The binder, an antibody Fv, covers a mostly helical surface of a RelE/ParE family toxin from a gammaproteobacterial type II toxin-antitoxin system, where aromatic and aliphatic side chains lie among acidic ones. All structures and binding effects here are computed, and none was measured.

Target sequence: MSSKYKIRKKALMDLEKIWLYTFNHWGVEQADDYVRLITDKFEWLAENPKAGQPRHEIKSGYLSALAGSHLIFYKLTRHQPDIVSVIHQKADISSRVGSPKEKFLP

Starting design: VH: QVQLVQSGAEVKKPGSSVKVSCKASGYSLLFLLLHWVRQAPGQGLEWIGVIYLHLSDTAYNQKFKGRATITADKSTSTAYMELSSLRSEDTAVYYCARLYPLEGLGLYEPGVWGQGTLVTVSS VL: QIQLTQSPSSLSASVGDRVTITCSASSSVSSVYWYQQKPGKAPKAWIYKTSNLASGVPSRFSGSGSGTDYTLTISSLQPEDFATYYCQQSYKNLVTFGGGTKVEIK

In silico complex, binder last:
Amino acid sequence: MSSKYKIRKKALMDLEKIWLYTFNHWGVEQADDYVRLITDKFEWLAENPKAGQPRHEIKSGYLSALAGSHLIFYKLTRHQPDIVSVIHQKADISSRVGSPKEKFLP
Amino acid sequence: QVQLVQSGAEVKKPGSSVKVSCKASGYSLLFLLLHWVRQAPGQGLEWIGVIYLHLSDTAYNQKFKGRATITADKSTSTAYMELSSLRSEDTAVYYCARLYPLEGLGLYEPGVWGQGTLVTVSS
Amino acid sequence: QIQLTQSPSSLSASVGDRVTITCSASSSVSSVYWYQQKPGKAPKAWIYKTSNLASGVPSRFSGSGSGTDYTLTISSLQPEDFATYYCQQSYKNLVTFGGGTKVEIK
């Protein structure tokens, strides 16, 4: 069966970085569990596509939903979520400021 | 299916360096966490370090910090481990490996090891 | 750095015997991984995340444990089980291996 949502390359890269950060701090099982928590929310949004908070200030038609410590940004095409990005909720507050360089492994 | 193919055996003199390669094939490997492990004759497994191939981010066993350098060429899906200031104690088979599945990233294979590269350090 | 102590370092047993190998961590870990290595060969993934058998591993193998104490059990030893078994952990992104347990068939 095909997926009930779409995911953009940016969002895949976001998940990769989240996984690696979590792995670096807590190890592989915690990293797998946390990313699964986020991807389970993608599945939930596929079943509840309009449940996210409108984010018109970012772009018309964008919505966000919380998963753990991260916000999922998505839009809808014929009730199908298109996952655009996954950003730490505190980074959303500072999204207008450039991000520092990231180091993922110790 | 993923395969890890390593460069051939090397004989080195003390004080020199060796650079072992590990080419990954079989899938898109944009999401590969690749470890280097060595095994001296009759001895157990010793972790050297790891590279996250996609971002070229690295971590090392403190024992090898300053002597080991792990790098990657993403265009060829190849990782390298260079060990400098070689001593006879560095004689070992050097392995590259994906030690465990990365299930959160959709990689469910439990682990894959290269065939190993014998590095012999002798005067 | 978390140390893994395997016990015994070697053993001899008869075909059909139940064999148990232990792996004790110097501090709590989330799980361990087990590898089988035959002479002259690279190690093979055998058990991952404490209790999951890798593909092709016979059901006579099992893994269990939590915290600091983990085991690999062979319910009925077979001649092809002659090998050295290593445990491994990756908690907080630092990998360590146990010293290995050599299993010989009488």

Residues are numbered sequentially along each chain, without an antibody numbering scheme.

## Light-chain 31

What does tyrosine in place of light-chain Ser31 do?

It is computed to be neutral, so the start remains the working design. This CDR-L1 serine only grazes target Glu29, whereas tyrosine packs against Glu29 and Asp33 and hydrogen-bonds to the latter. The pose shifts and some CDR-H2 contacts disappear, perhaps offsetting the gain.

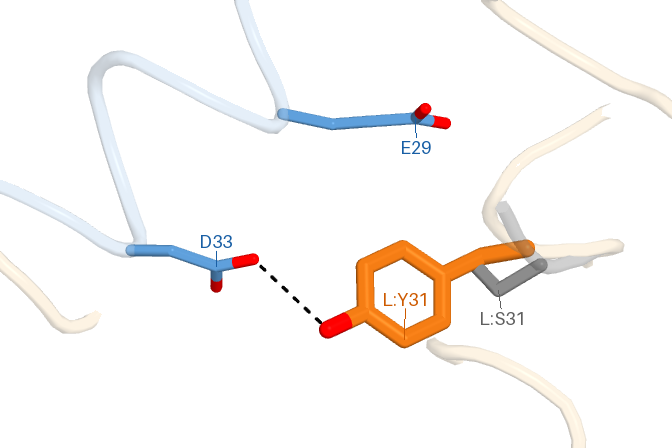
Tyrosine (orange) replaces light-chain Ser31 (gray) near target Glu29 and Asp33 (blue), with the old binder overlaid on the new pose. Here and below, any dashes link polar atoms that lie close in one sampled model; the text counts only contacts that most of the models share.

## Heavy-chain 105, light-chain 90

How about valine in place of heavy-chain Leu105, with lysine in place of light-chain Ser90?

The pair is predicted to destabilize the complex greatly. Leu105 in CDR-H3 rests on target Trp19, and Ser90 in CDR-L3 brushes target Gly27 and Val28. The mutant cannot be placed reliably, so shortened reach and a buried charge are only possible explanations.

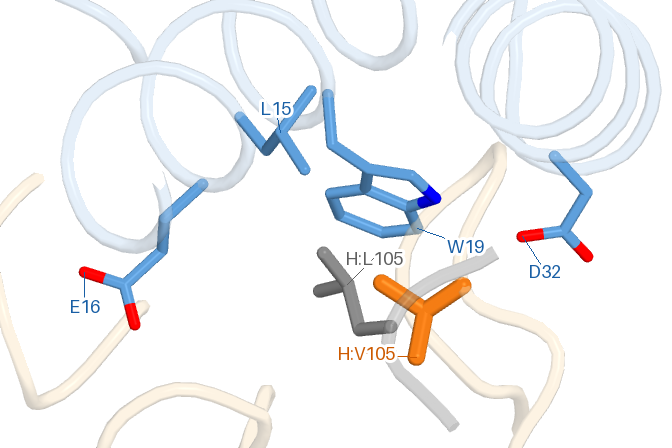
Valine replaces heavy-chain Leu105 near target Trp19, overlaid on the earlier pose.

## Heavy-chain 100

What follows from aspartate in place of heavy-chain Tyr100?

This substitution is computed to be highly unfavorable. The CDR-H3 tyrosine lies against target Phe23 and Val28. No dependable pose emerges, but a short, charged side chain probably covers this hydrophobic patch poorly.

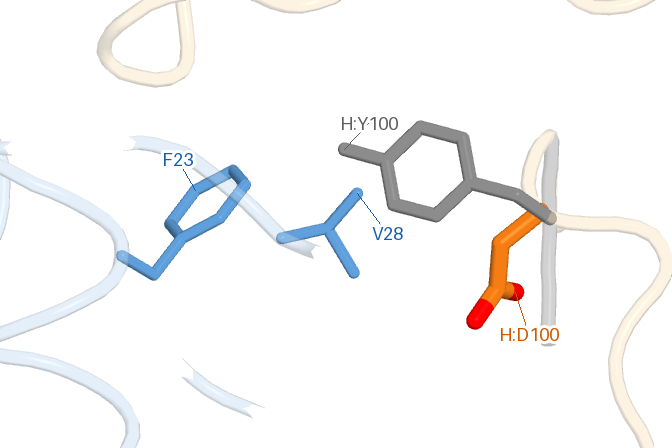
Aspartate replaces heavy-chain Tyr100 near target Phe23 and Val28, overlaid on the earlier pose.

## Heavy-chain 54, light-chain 92

What if phenylalanine stands in place of both heavy-chain His54 and light-chain Lys92?

Strong destabilization is predicted. His54 in CDR-H2 touches target Met13 and hydrogen-bonds to Glu16, while light-chain Lys92 skims target residues 23 to 27. Phenylalanine cannot make that hydrogen bond, though an uncertain pose and paired substitutions leave the cause open.

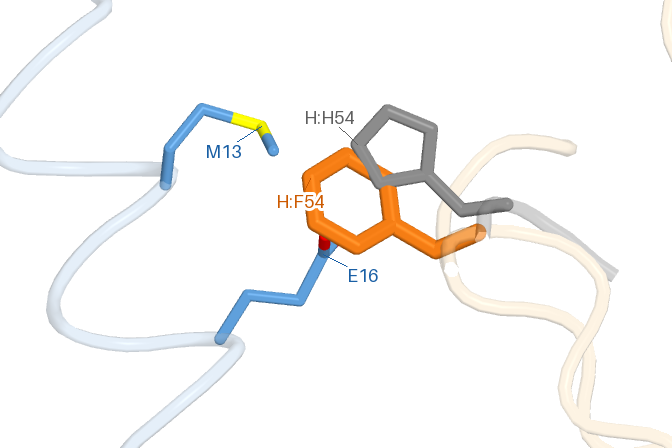
Phenylalanine replaces heavy-chain His54 near target Met13 and Glu16, overlaid on the earlier pose.

## Heavy-chain 31 and 104

How does the heavy chain fare with isoleucine in place of Phe31 and aspartate in place of Gly104?

The mutant is computed to be very unfavorable, and its pose is unresolved. Phe31 in CDR-H1 packs against target Glu16, and the backbone of Gly104 hydrogen-bonds to target Asp32. A new carboxylate beside that acid may be repelled.

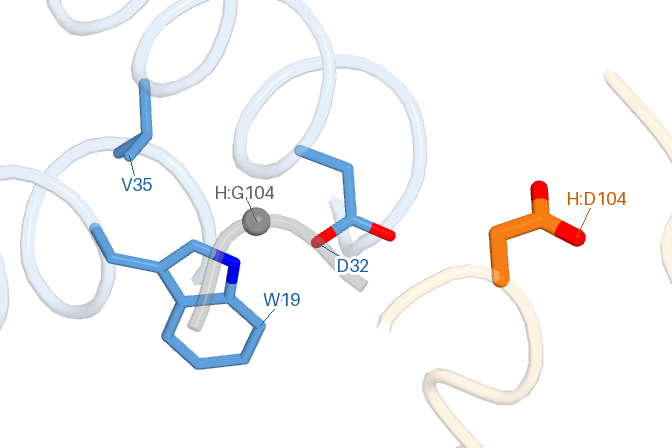
Aspartate replaces heavy-chain Gly104 near target Trp19, Asp32 and Val35, overlaid on the earlier pose.

## Heavy-chain 33 and 57

What comes of lysine in place of heavy-chain Leu33 and asparagine in place of heavy-chain Asp57?

Together they are predicted to destabilize the complex severely. Leu33 covers target Trp19 and Phe23, and Asp57 forms a salt bridge with target Lys103. The mutant has no trustworthy pose, but it would presumably put a charge against the rings and forfeit the bridge.

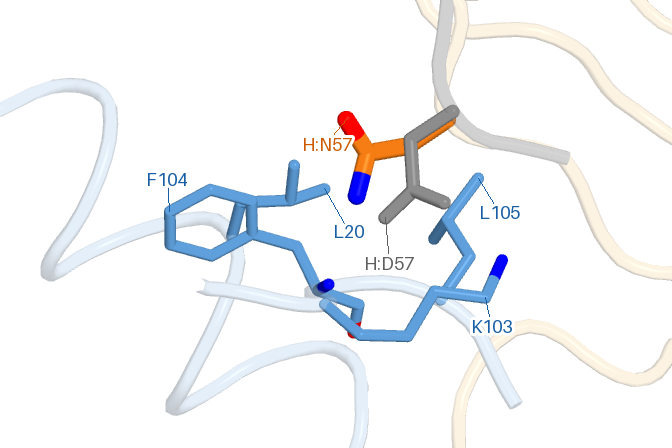
Asparagine replaces heavy-chain Asp57 near target Lys103, Phe104 and Leu105, overlaid on the earlier pose.

## Heavy-chain 33 and 57 again

And with isoleucine in place of heavy-chain Leu33 and tyrosine in place of heavy-chain Asp57?

This combination is computed to be unfavorable. Isoleucine keeps target Trp19 but loses Phe23. Tyrosine scarcely reaches target Asn24, giving up the salt bridge and the hydrogen bonds to the target backbone at Phe104 and Leu105. Heavy-chain Tyr52 and His54 also lose their hydrogen bonds to target Glu16, so the cost may be spread out.

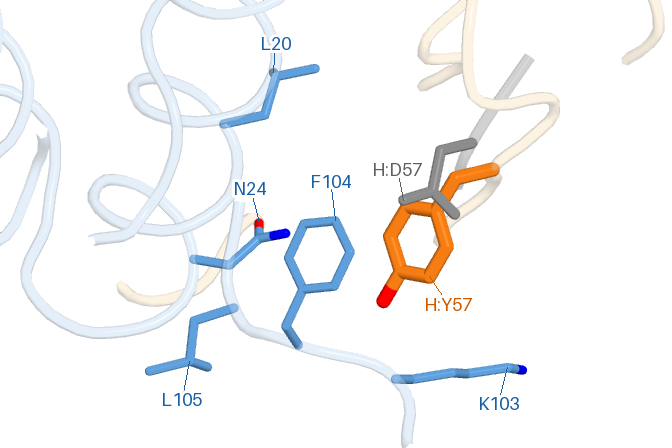
Tyrosine replaces heavy-chain Asp57, shown with target Asn24, Lys103, Phe104 and Leu105.

## Heavy-chain 105

Does isoleucine in place of heavy-chain Leu105 matter?

It is predicted to destabilize the complex. The two residues are similarly hydrophobic, so branching nearer the backbone may fit less well against target Trp19. The mutant's pose is too uncertain to confirm this.

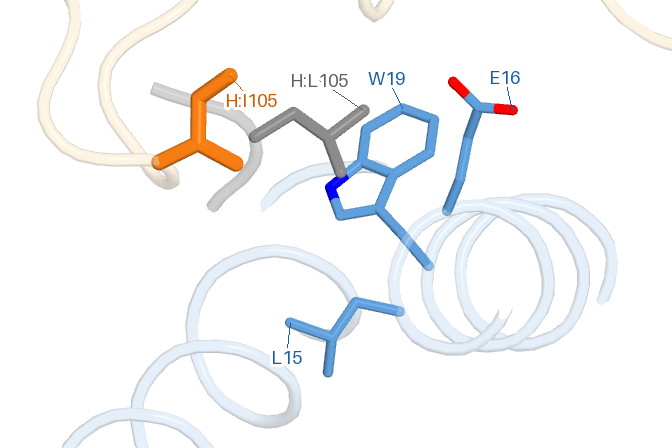
Isoleucine replaces heavy-chain Leu105 near target Leu15, Glu16 and Trp19, overlaid on the earlier pose.

## Heavy-chain 52 and 54

What happens with phenylalanine in place of heavy-chain Tyr52 and serine in place of heavy-chain His54?

The pair is predicted to stabilize the complex, and this mutant becomes the working design. Phenylalanine gives up a hydrogen bond to target Glu16 but still packs against Glu16 and Leu20, and adds Trp19. Serine loses target Met13 yet preserves its position's hydrogen bond to Glu16. A compact donor beside a nonpolar ring may suit this surface, although neither substitution is tested alone.

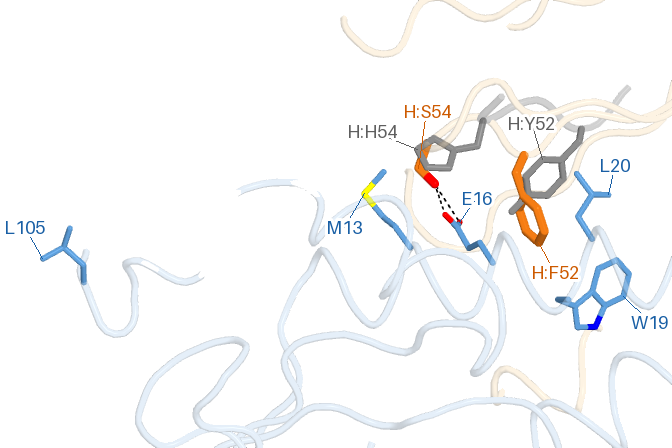
Phenylalanine and serine replace heavy-chain Tyr52 and His54 near target Met13, Glu16, Trp19 and Leu20.

## Heavy-chain 52 and 102

What about arginine in place of heavy-chain Phe52, with tyrosine in place of heavy-chain Leu102?

The computed effect is strongly unfavorable. Both original side chains lean on target Trp19. Arginine could in principle pair with target Glu16, but no credible pose emerges, and disrupted hydrophobic packing at either position could be responsible.

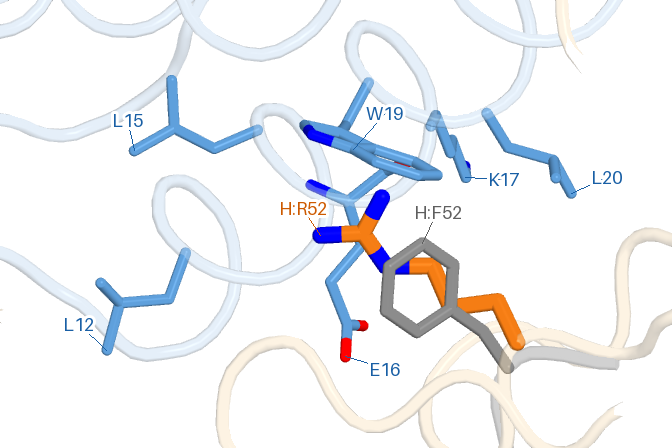
Arginine replaces heavy-chain Phe52 near target Glu16, Trp19 and Leu20, overlaid on the earlier pose.

## Heavy-chain 52, light-chain 49

How do asparagine in place of heavy-chain Phe52 and methionine in place of light-chain Lys49 perform?

They are predicted to destabilize the complex sharply, leaving its geometry uncertain. Polar asparagine may cover target Trp19 and Leu20 poorly, while methionine removes a CDR-L2 positive charge that lies against target Glu29.

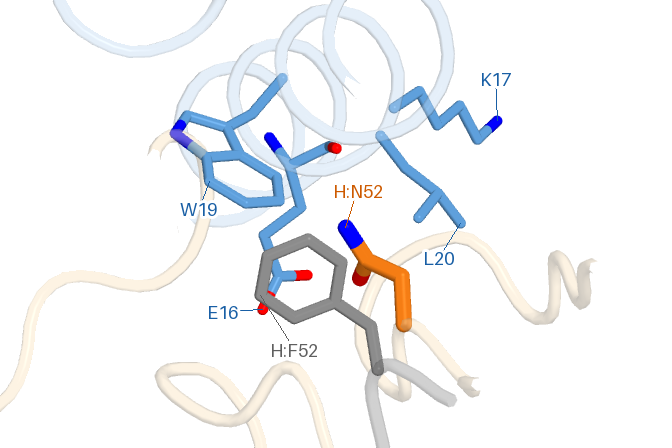
Asparagine replaces heavy-chain Phe52 near target Glu16, Trp19 and Leu20, overlaid on the earlier pose.

## Heavy-chain 52, light-chain 93

What results from leucine in place of heavy-chain Phe52 and arginine in place of light-chain Asn93?

This mutant is computed to be favorable and takes over as the working design. Leucine retains target Glu16 and Leu20 while releasing Trp19. In CDR-L3, asparagine simply packs against target Asn24, whereas arginine also hydrogen-bonds to it and touches Phe23. Heavy-chain Leu30 gains target Met13 and Glu16. This comparison alone cannot divide the credit.

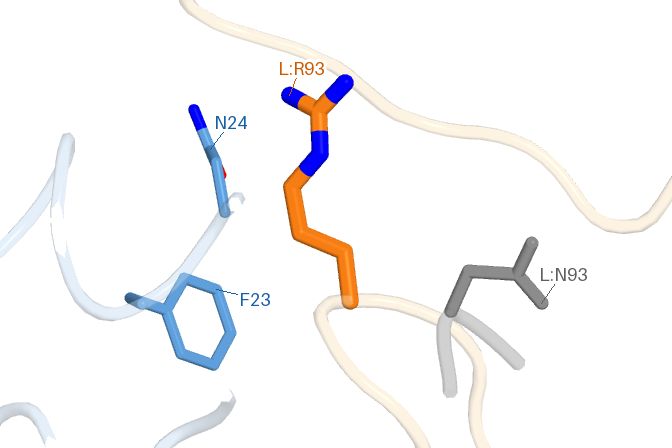
Arginine replaces light-chain Asn93 near target Phe23 and Asn24, with the old binder overlaid on the new pose.

## Light-chain 93

What if asparagine returns in place of light-chain Arg93?

The reversal is predicted to stabilize the complex and is carried forward. Asparagine now makes the same contacts with target Phe23 and Asn24 as arginine, so these do not explain the gain. New hydrogen bonds may contribute, from heavy-chain Asp57 to target Asn24 and from the heavy-chain Glu103 backbone to target Arg36. With arginine gone, the preceding improvement can be traced to heavy-chain Leu52.

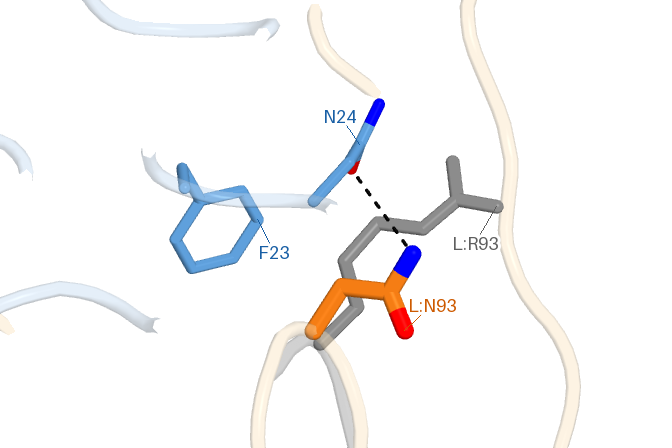
Asparagine replaces light-chain Arg93 near target Phe23 and Asn24.

## Heavy-chain 102, light-chain 93

What does tyrosine do in place of both heavy-chain Leu102 and light-chain Asn93?

A large destabilization is predicted. Leu102 by now only brushes target Asp32, and its replacement finds no lasting contact. Light-chain Tyr93 touches target Phe23 and Pro106 but loses the hydrogen bond to Asn24. That loss may contribute, as may light-chain Lys49 nearing the like charge of target Arg36, despite a new salt bridge to Asp32.

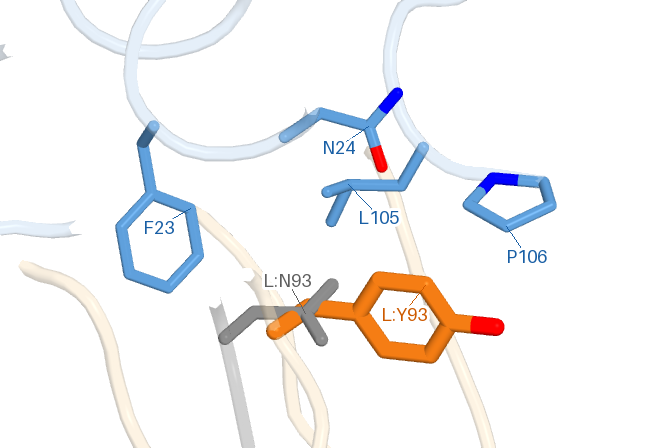
Tyrosine replaces light-chain Asn93 near target Phe23, Asn24 and Pro106.

## Heavy-chain 52

How does tryptophan in place of heavy-chain Leu52 fare?

It is computed to be unfavorable, so leucine stays. Tryptophan adds packing with target Trp19 and a hydrogen bond to Glu16. However, heavy-chain Leu30 loses target Met13 and Glu16, and heavy-chain Phe31 loses target Leu15, suggesting that the bulky ring unseats CDR-H1.

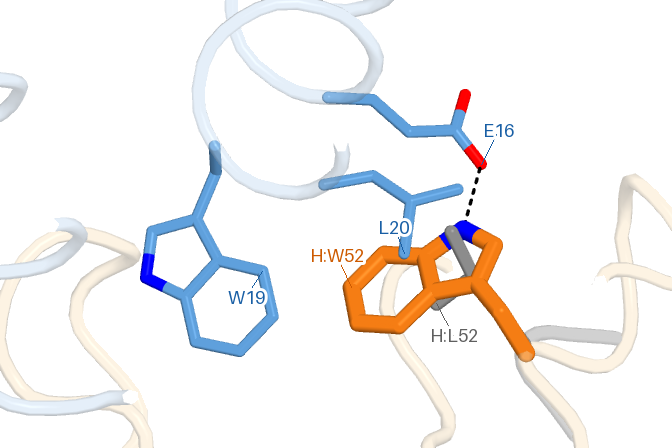
Tryptophan replaces heavy-chain Leu52 near target Glu16, Trp19 and Leu20.

## What does this target want?

The best design differs from the start by heavy-chain Leu52 and Ser54. Its interface is confidently modelled, and it is computed to be far more favorable than the start.

Final design: VH: QVQLVQSGAEVKKPGSSVKVSCKASGYSLLFLLLHWVRQAPGQGLEWIGVILLSLSDTAYNQKFKGRATITADKSTSTAYMELSSLRSEDTAVYYCARLYPLEGLGLYEPGVWGQGTLVTVSS VL: QIQLTQSPSSLSASVGDRVTITCSASSSVSSVYWYQQKPGKAPKAWIYKTSNLASGVPSRFSGSGSGTDYTLTISSLQPEDFATYYCQQSYKNLVTFGGGTKVEIK

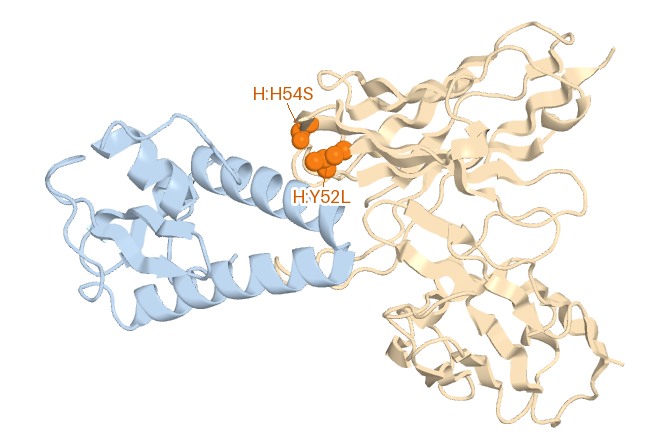
The final complex shows the target in pale blue and the binder in pale orange, with heavy-chain Leu52 and Ser54 as orange spheres.

The predictions favor hydrophobic cover from heavy-chain Leu30, Phe31, Leu33, Leu52 and Leu55 along the target helix from Leu12 to Phe23, with heavy-chain Tyr100 on target Val28. At heavy-chain 52, medium-sized leucine does better than larger rings.

Around that core they favor compact hydrogen-bonding partners: heavy-chain Ser54 for target Glu16, heavy-chain Asp57 and light-chain Asn93 for target Asn24, and the heavy-chain Gly104 backbone for target Asp32 and Thr39.

Single substitutions argue against aspartate at heavy-chain 100, isoleucine at heavy-chain 105, tryptophan at heavy-chain 52 and arginine at light-chain 93. Paired ones more tentatively discourage charge against the hydrophobic patch and another acid beside target Asp32. Extra contacts at one position need not improve predicted binding when other residues lose theirs.